Q: The target is ribosome-binding factor A from an unclassified cyanobacterium.

Target sequence: MSNSRRVSRVAAQIKREISQIILHEIKDERVLSGMVTVTDVDISGDLQHAKVFVSIYGAKDVKASSMAGIKSVTPEIRNHLAHRMRLRRTPELVFMEDNSLEKTTHVLTLLNHLNLQRQNQLDDCSSVQPYSLD

Starting minibinder: DREEKVARFFANTREALRQLTEDLRAGRMSVAEFRDIADQKYFYMIRFLRANGASEEDRRRAREIYEEMREVAREAQ

Predicted starting complex, target first:
């Protein structure tokens, strides 16, 4: 099995396990108040370091508070991860806010505007169940 | 103030919903992903309300928000 496939498989497992830990085990109200979603995990080849990317939905002050909460409970998350995965050594975790959508939004907004006429033509040709909240 | 804390929680939840719905409509998120996040958010709402001794009315508001998210998901299919 190639190292690349092993690294990808471990990254996917870490993503799933951390998502479950945040949902079920973390009691920090800053984390509970936000809408924290794990979007990606980037793990080093030696499996010793993992960057965990999260998206947080909500007001700006709540996003900042939730991120601070996640950082403060990182050791607790790591301890839960160790018990769940039974790795020889649990990677060090660094949580980072995933703002890639915000950075590409200006470009995508412009491109979407240019493509709006094409999408409208496709929508006209497609059968679509309309929203019926009258 | 507990009532103010709960009110701010719901205000943030509505903003989170707006942002989430925008991602779904822009195609940045699949309907399946939206449903998973909606279920997670409902679970978070119940945990937050239980911890803060929320009223029956607050619990009803949480259920209404959850049903709204499910309706958005149905529309997007």

A: All structures and effects discussed here are model predictions, untested by experiment.

Q: What happens with N12V and D23M in the binder's first helix, plus E71I in its third?

A: Computed binding goes down sharply. Binder Asn12 hydrogen-bonds to the backbone of target Ser33 and Ala59, and binder Asp23 to target Tyr57, while binder Glu71 has no stable contact. Neither valine nor methionine can make those side-chain bonds, which may explain why the candidate cannot be placed reliably. The starting design remains the current lead.

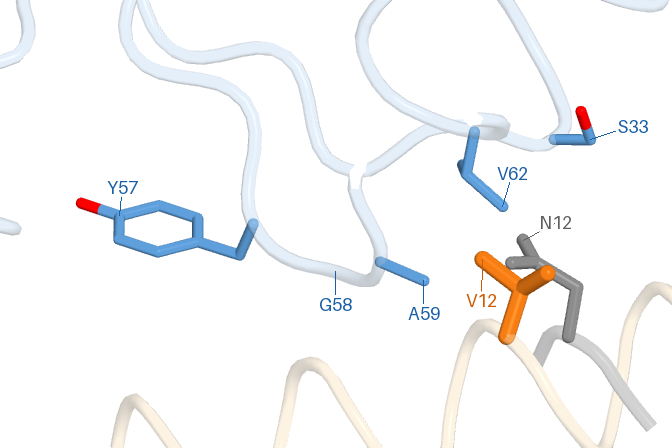
N12V near target Ser33, Ala59 and Val62, with the old side chain gray, the new one orange and target residues blue. Dashes in these pictures mark polar contacts in a single prediction; the description keeps to bonds found in a majority of the models.

Q: How about Q40V, in the second helix?

A: It is predicted to be harmful and is dropped. Binder Gln40 rests against target Leu23, whereas the valine meets target Met35, Leu110 and Leu111 in a different binding arrangement. The longer glutamine may help hold the original orientation.

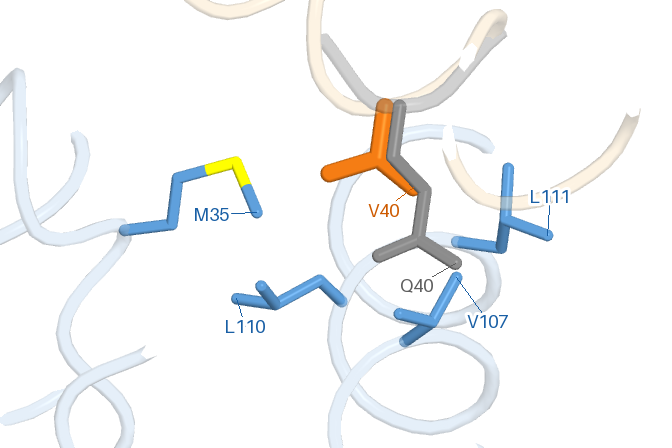
Q40V with target Met35, Leu110 and Leu111, the old binder overlaid on the new pose.

Q: And F9I in the first helix, with E71R?

A: The calculation disfavors the pair, so the lead stands. Binder Phe9 lies against target Ser33, a contact that isoleucine does not sustain, perhaps for lack of reach. The binder shifts, gaining contacts with target Tyr57 and Leu133, but its Arg47 lets go of target Ile26 and Leu32. Neither residue at binder position 71 engages the target consistently.

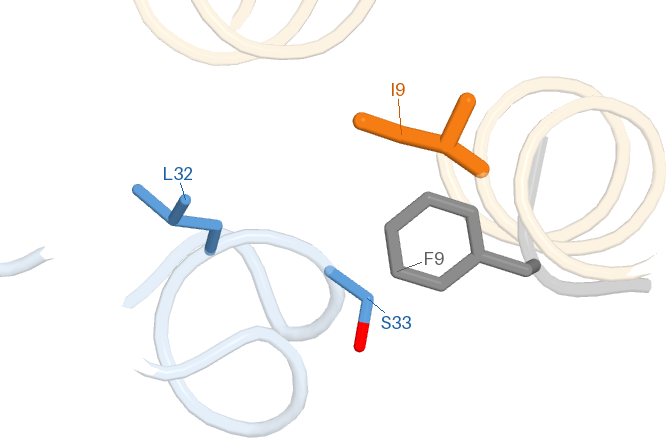
F9I beside target Leu32 and Ser33.

Q: What do E15D, D23H and Q40E do together?

A: They are predicted to be neutral and are not kept. The shorter binder Asp15 only grazes target Gly58, and binder His23 trades the bond to target Tyr57 for contact with Leu101. Binder Glu40 leaves target Leu23 to hydrogen-bond with Thr37, and the shifted binder gains contacts at target Met35. These changes seem to cancel.

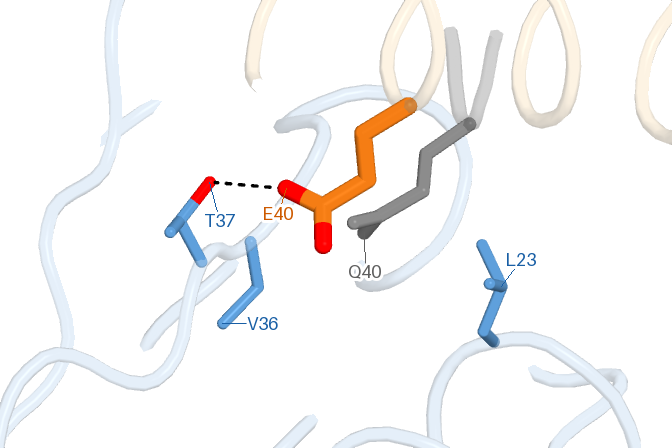
Q40E with target Leu23, Val36 and Thr37.

Q: What about Q19T with D23Y, both in the first helix?

A: That is a large predicted loss, and the lead is unchanged. Binder Gln19 hydrogen-bonds to the backbone of target Gly58, which threonine may be too short to reach. Tyrosine also puts a bulky ring where binder Asp23 bonds to target Tyr57. No dependable complex emerges, so either mutation could be responsible.

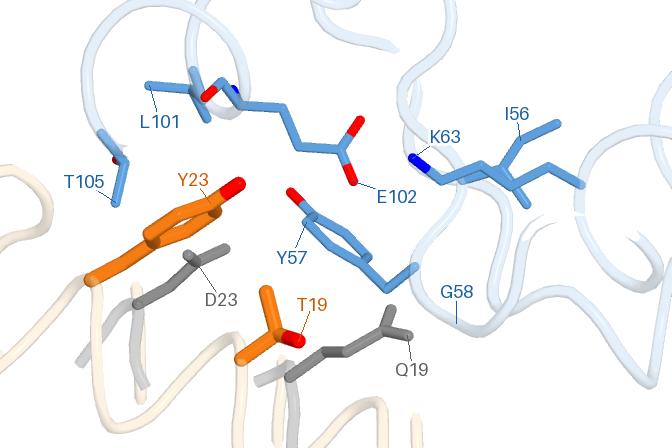
D23Y and Q19T near target Tyr57, Gly58 and Leu101.

Q: Suppose the binder takes A16M, L20M and K41M?

A: The set is predicted to be strongly deleterious and is discarded. In the lead, binder Ala16 sits against target Met35 and Tyr57, with binder Leu20 also on that tyrosine and Lys41, from the second helix, on that methionine. A long side chain in place of alanine could crowd this patch, though the candidate has no clear placement to confirm it.

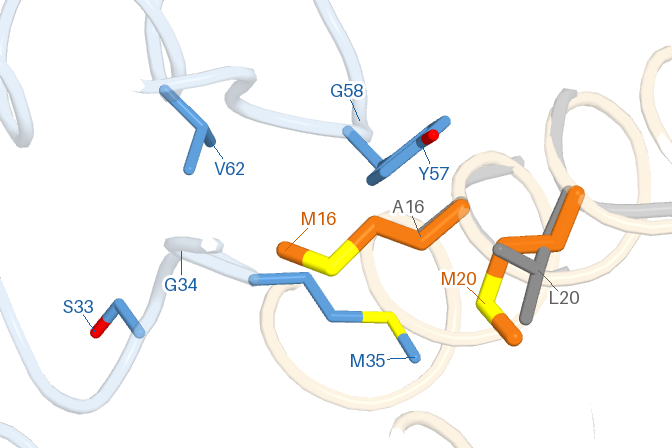
A16M and L20M overlaid on the earlier pose, near target Met35 and Tyr57.

Q: How does L20P with K41H fare?

A: Computed binding falls steeply, leaving the lead as it is. The contacts of binder Leu20 with target Tyr57 and binder Lys41 with target Met35 give way to an uncertain arrangement. Proline lacks the backbone NH that a helix needs and probably distorts the first helix, although the histidine may contribute too.

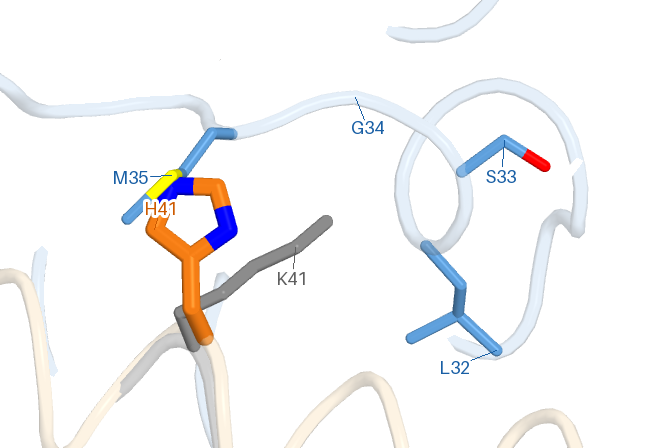
K41H overlaid on the earlier pose, beside target Ser33, Gly34 and Met35.

Q: And E75R, in the third helix?

A: It is predicted to be harmless, but brings no gain and is not retained. The binder shifts, yet neither glutamate nor arginine makes lasting contact with the target, which probably explains the indifference to charge here.

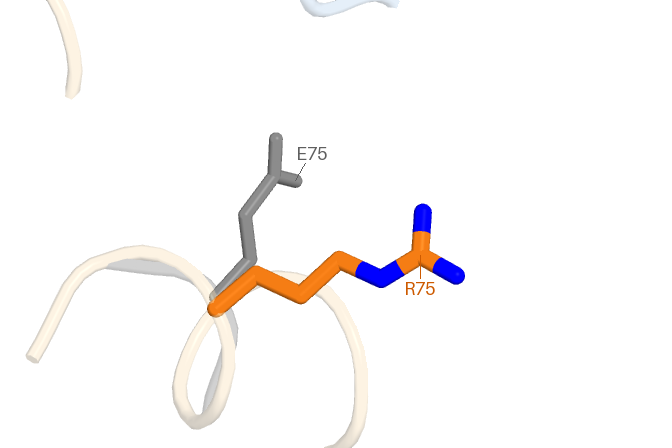
E75R with the old binder overlaid on the new pose and no target residue near enough to draw.

Q: What comes of A16V with D23L?

A: This candidate is predicted to be beneficial and becomes the current lead. Binder Val16 keeps alanine's contacts with target Met35 and Tyr57, while binder Leu23 replaces the hydrogen bond to that tyrosine with nonpolar contact. As the binder shifts, its Gln40 reaches target Met35 and its Lys41 bonds to the backbone of target Ser33 and Gly34. Modest extra hydrophobic bulk plausibly fits this patch better, but neither mutation can be credited alone.

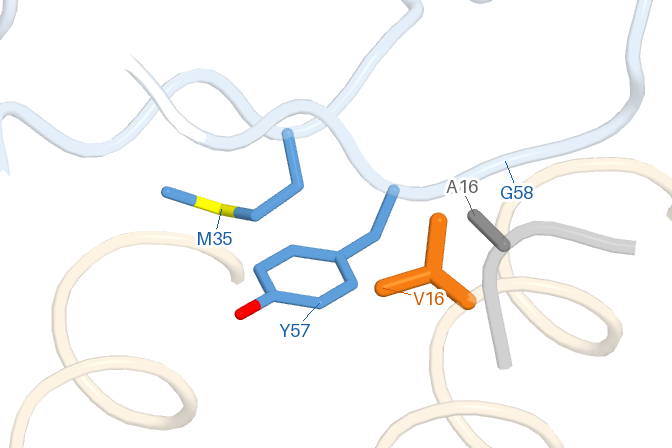
A16V with target Met35, Tyr57 and Gly58.

Q: From that lead, what do L23I and K41F do?

A: They are heavily disfavored by the calculation and are dropped. Phenylalanine cannot reproduce the bonds from binder Lys41 to the backbone of target Ser33 and Gly34, and isoleucine, branched closer to the backbone, may fit target Tyr57 less well than leucine. Both explanations are tentative, since the complex is poorly defined.

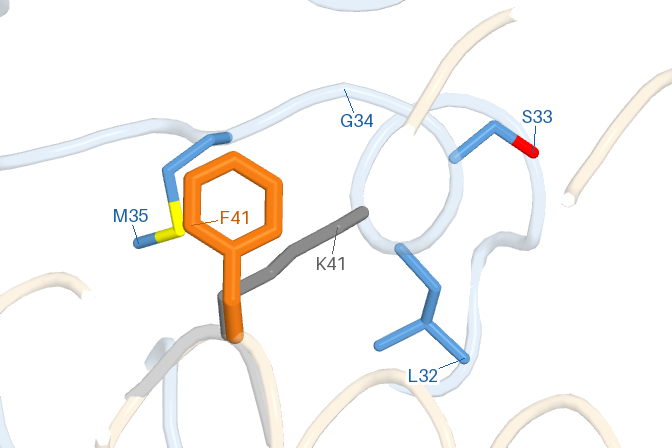
K41F overlaid on the earlier pose, near target Ser33, Gly34 and Met35.

Q: What about F9H with N52Q in the second helix?

A: The result is a large predicted loss, so neither carries forward. Binder Phe9 covers target Ser33, and binder Asn52 hydrogen-bonds to target Glu29. A more polar ring and a longer amide might upset those fits, but with no trustworthy placement, the contacts do not explain so large an effect.

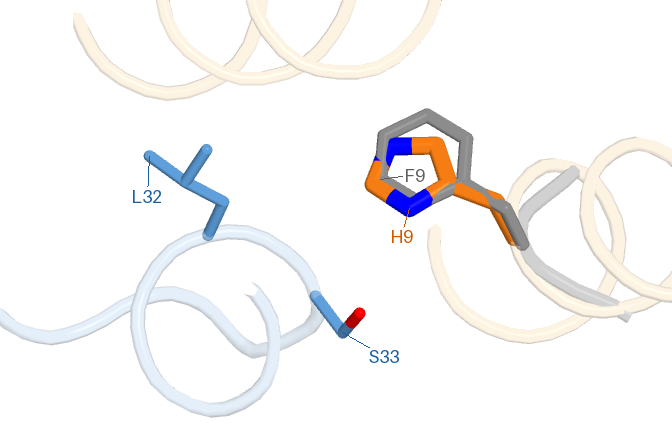
F9H overlaid on the earlier pose, beside target Leu32 and Ser33.

Q: And Y44N alone, in the second helix?

A: Computed binding goes up, making this the current lead. Binder Tyr44 lies against target Leu23, Leu32 and Met35 and bonds to the backbone of Val36. Asparagine instead hydrogen-bonds to the backbone of target Leu32 and Gly34, suggesting that a compact amide suits this stretch of main chain better than a large ring. Binder Phe48 also gains contact with target Ser33. The gain comes even though binder Asn12 loses its bond to target Ser33, and binder Leu23 and Ile37 ease away from target Tyr57 and Met35, respectively.

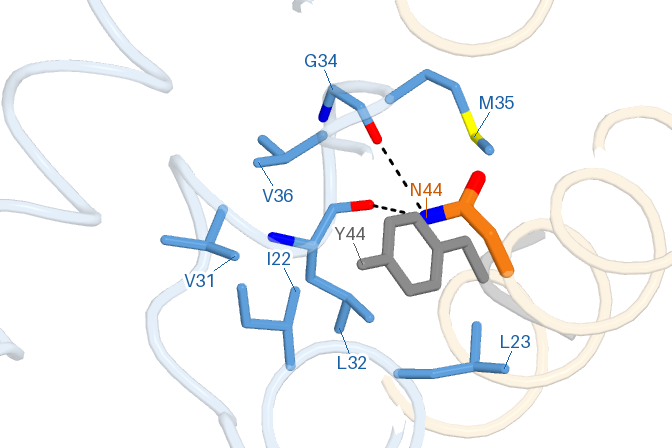
Y44N among target Leu23, Leu32, Gly34, Met35 and Val36.

Q: What does N52K do?

A: It is predicted to be deleterious, and the asparagine stays. Binder Asn52 by now only brushes target Glu29, whereas lysine forms a salt bridge with it. The contacts do not account for the loss, and they show that an added charge pair need not improve a design.

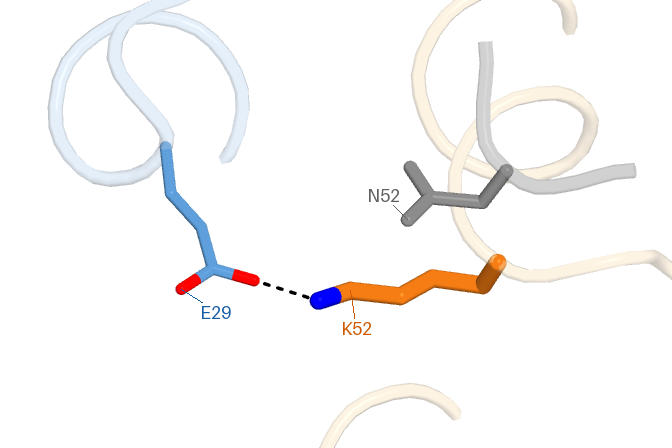
N52K beside target Glu29.

Q: How about L23E in the binder?

A: Computed binding is essentially unchanged, so the lead keeps leucine. Binder Leu23 has only a glancing contact with target Tyr57 at this stage, and glutamate finds no regular partner. There is apparently little to lose here in this lead.

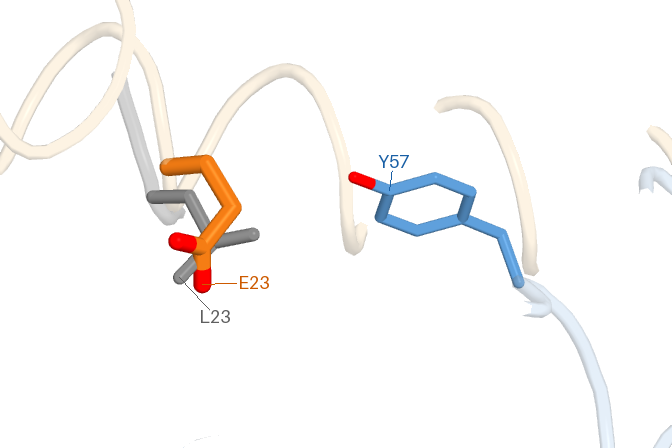
L23E near target Tyr57.

Q: What happens with N12Y, V16M and F43V?

A: They are predicted to be very harmful and are set aside. Binder Asn12 bonds to the backbone of target Ala59, binder Val16 fits against target Met35 and Tyr57, and binder Phe43, in the second helix, covers target Leu23 and His24. The candidate finds no convincing position, possibly because the first two sites become crowded while the third loses surface.

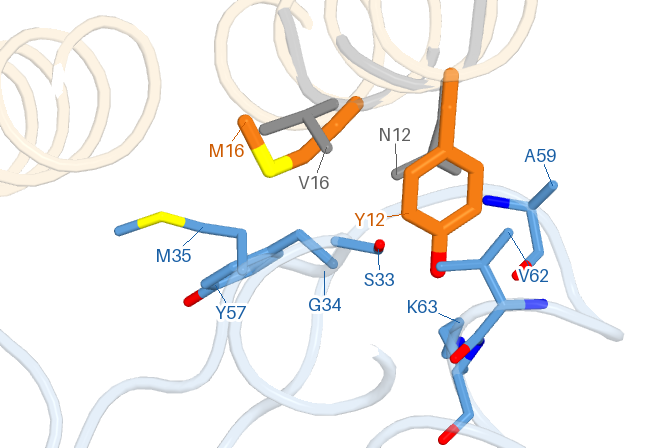
N12Y and V16M overlaid on the earlier pose, near target Met35, Tyr57, Ala59 and Val62.

Q: And K5Y, N12F and L23M, all in the first helix?

A: Computed binding drops a long way, and the lead stands. Tyrosine cannot keep the salt bridge from binder Lys5 to target Glu29, nor phenylalanine the bond from binder Asn12 to target Ala59. These seem likelier causes than the change at binder position 23, which tolerates glutamate, but the complex is too uncertain to tell.

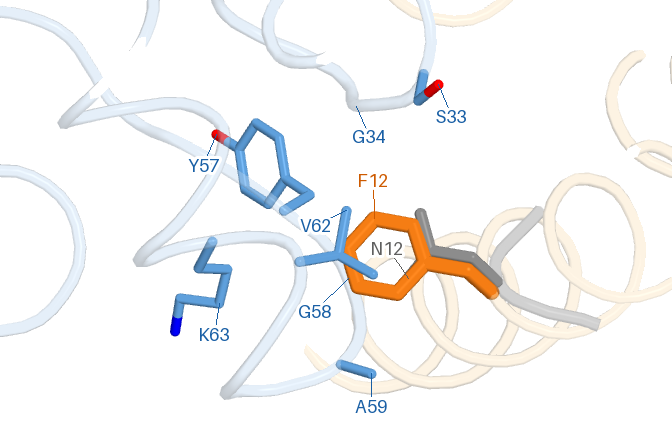
N12F overlaid on the earlier pose, near target Ser33, Ala59 and Val62.

Q: What about A26F in the first helix, R28L in the following loop and F48Y in the second helix?

A: Together they give a predicted gain and form the new lead. Binder Ala26 has no consistent contact, but phenylalanine reaches target Thr105 and Leu108. Binder Arg28 only skims target Leu101 and Thr105, whereas leucine settles against Thr104. Binder Tyr48 keeps the ring contacts with target Leu32 and Ser33 and adds a hydrogen bond to Glu29. Binder Glu22 also meets target Thr105, and binder Leu23 returns to target Tyr57. Both the wider coverage of a target helix and the new hydroxyl may help, though their shares cannot be separated.

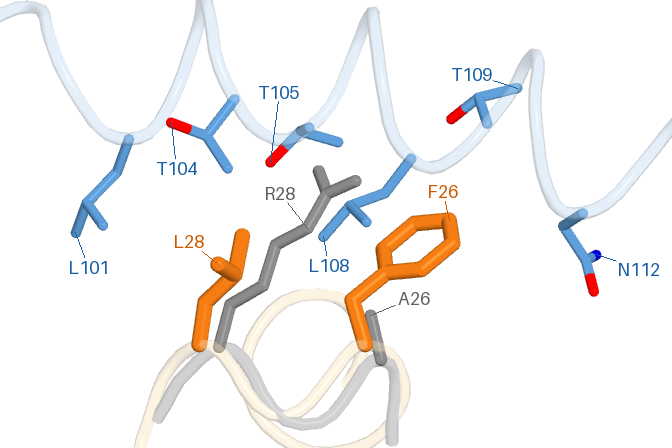
R28L and A26F with target Thr104, Thr105 and Leu108, the old binder overlaid on the new pose.

Q: Which design is best overall?

A: The current lead, carrying A16V, D23L, A26F, R28L, Y44N and F48Y, is strongly favored over the start by the calculation, and its modelled interface is confident.

Final sequence: DREEKVARFFANTREVLRQLTELLRFGLMSVAEFRDIADQKYFNMIRYLRANGASEEDRRRAREIYEEMREVAREAQ

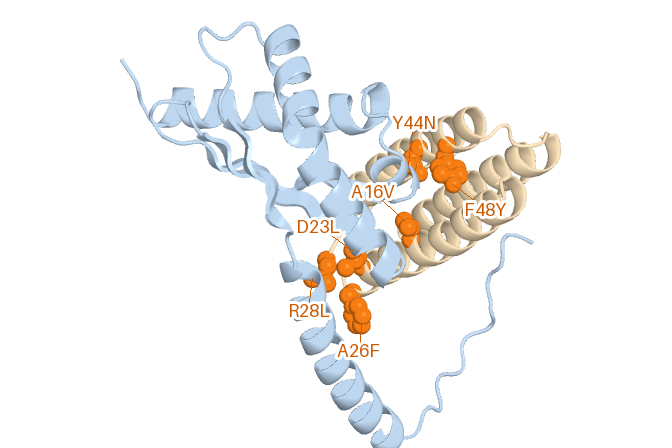
The whole final complex, with the target pale blue, the binder pale orange and side chains that differ from the start as orange spheres.

Q: What does this target want from a binder?

A: The predictions favor moderately sized nonpolar side chains against target Met35 and Tyr57, as binder Val16, Leu20 and Leu23 provide, although position 23 shows some tolerance. Around that patch, they favor polar groups that reach the target's backbone: binder Asn12 to Ala59, Gln19 to Gly58, Asn44 to Leu32 and Gly34, and Arg47 to target Leu23 and Ile26. Asn44 has the clearest support, because its gain comes from a single mutation.

The favored design also covers the target helix bearing Thr104, Thr105 and Leu108 with hydrophobic binder Phe26 and Leu28. It keeps aromatic rings at binder positions 9, 43 and 48 and long polar side chains at 40 and 41, and it meets target Glu29 with binder Lys5 and Tyr48.

In the binder, the predictions argue against valine at 40 and lysine at 52. Hydrophobic or aromatic replacements at 12, methionine at 16, proline at 20 and removal of Phe9 or Lys41 also look risky, though these are disfavored only as parts of combinations.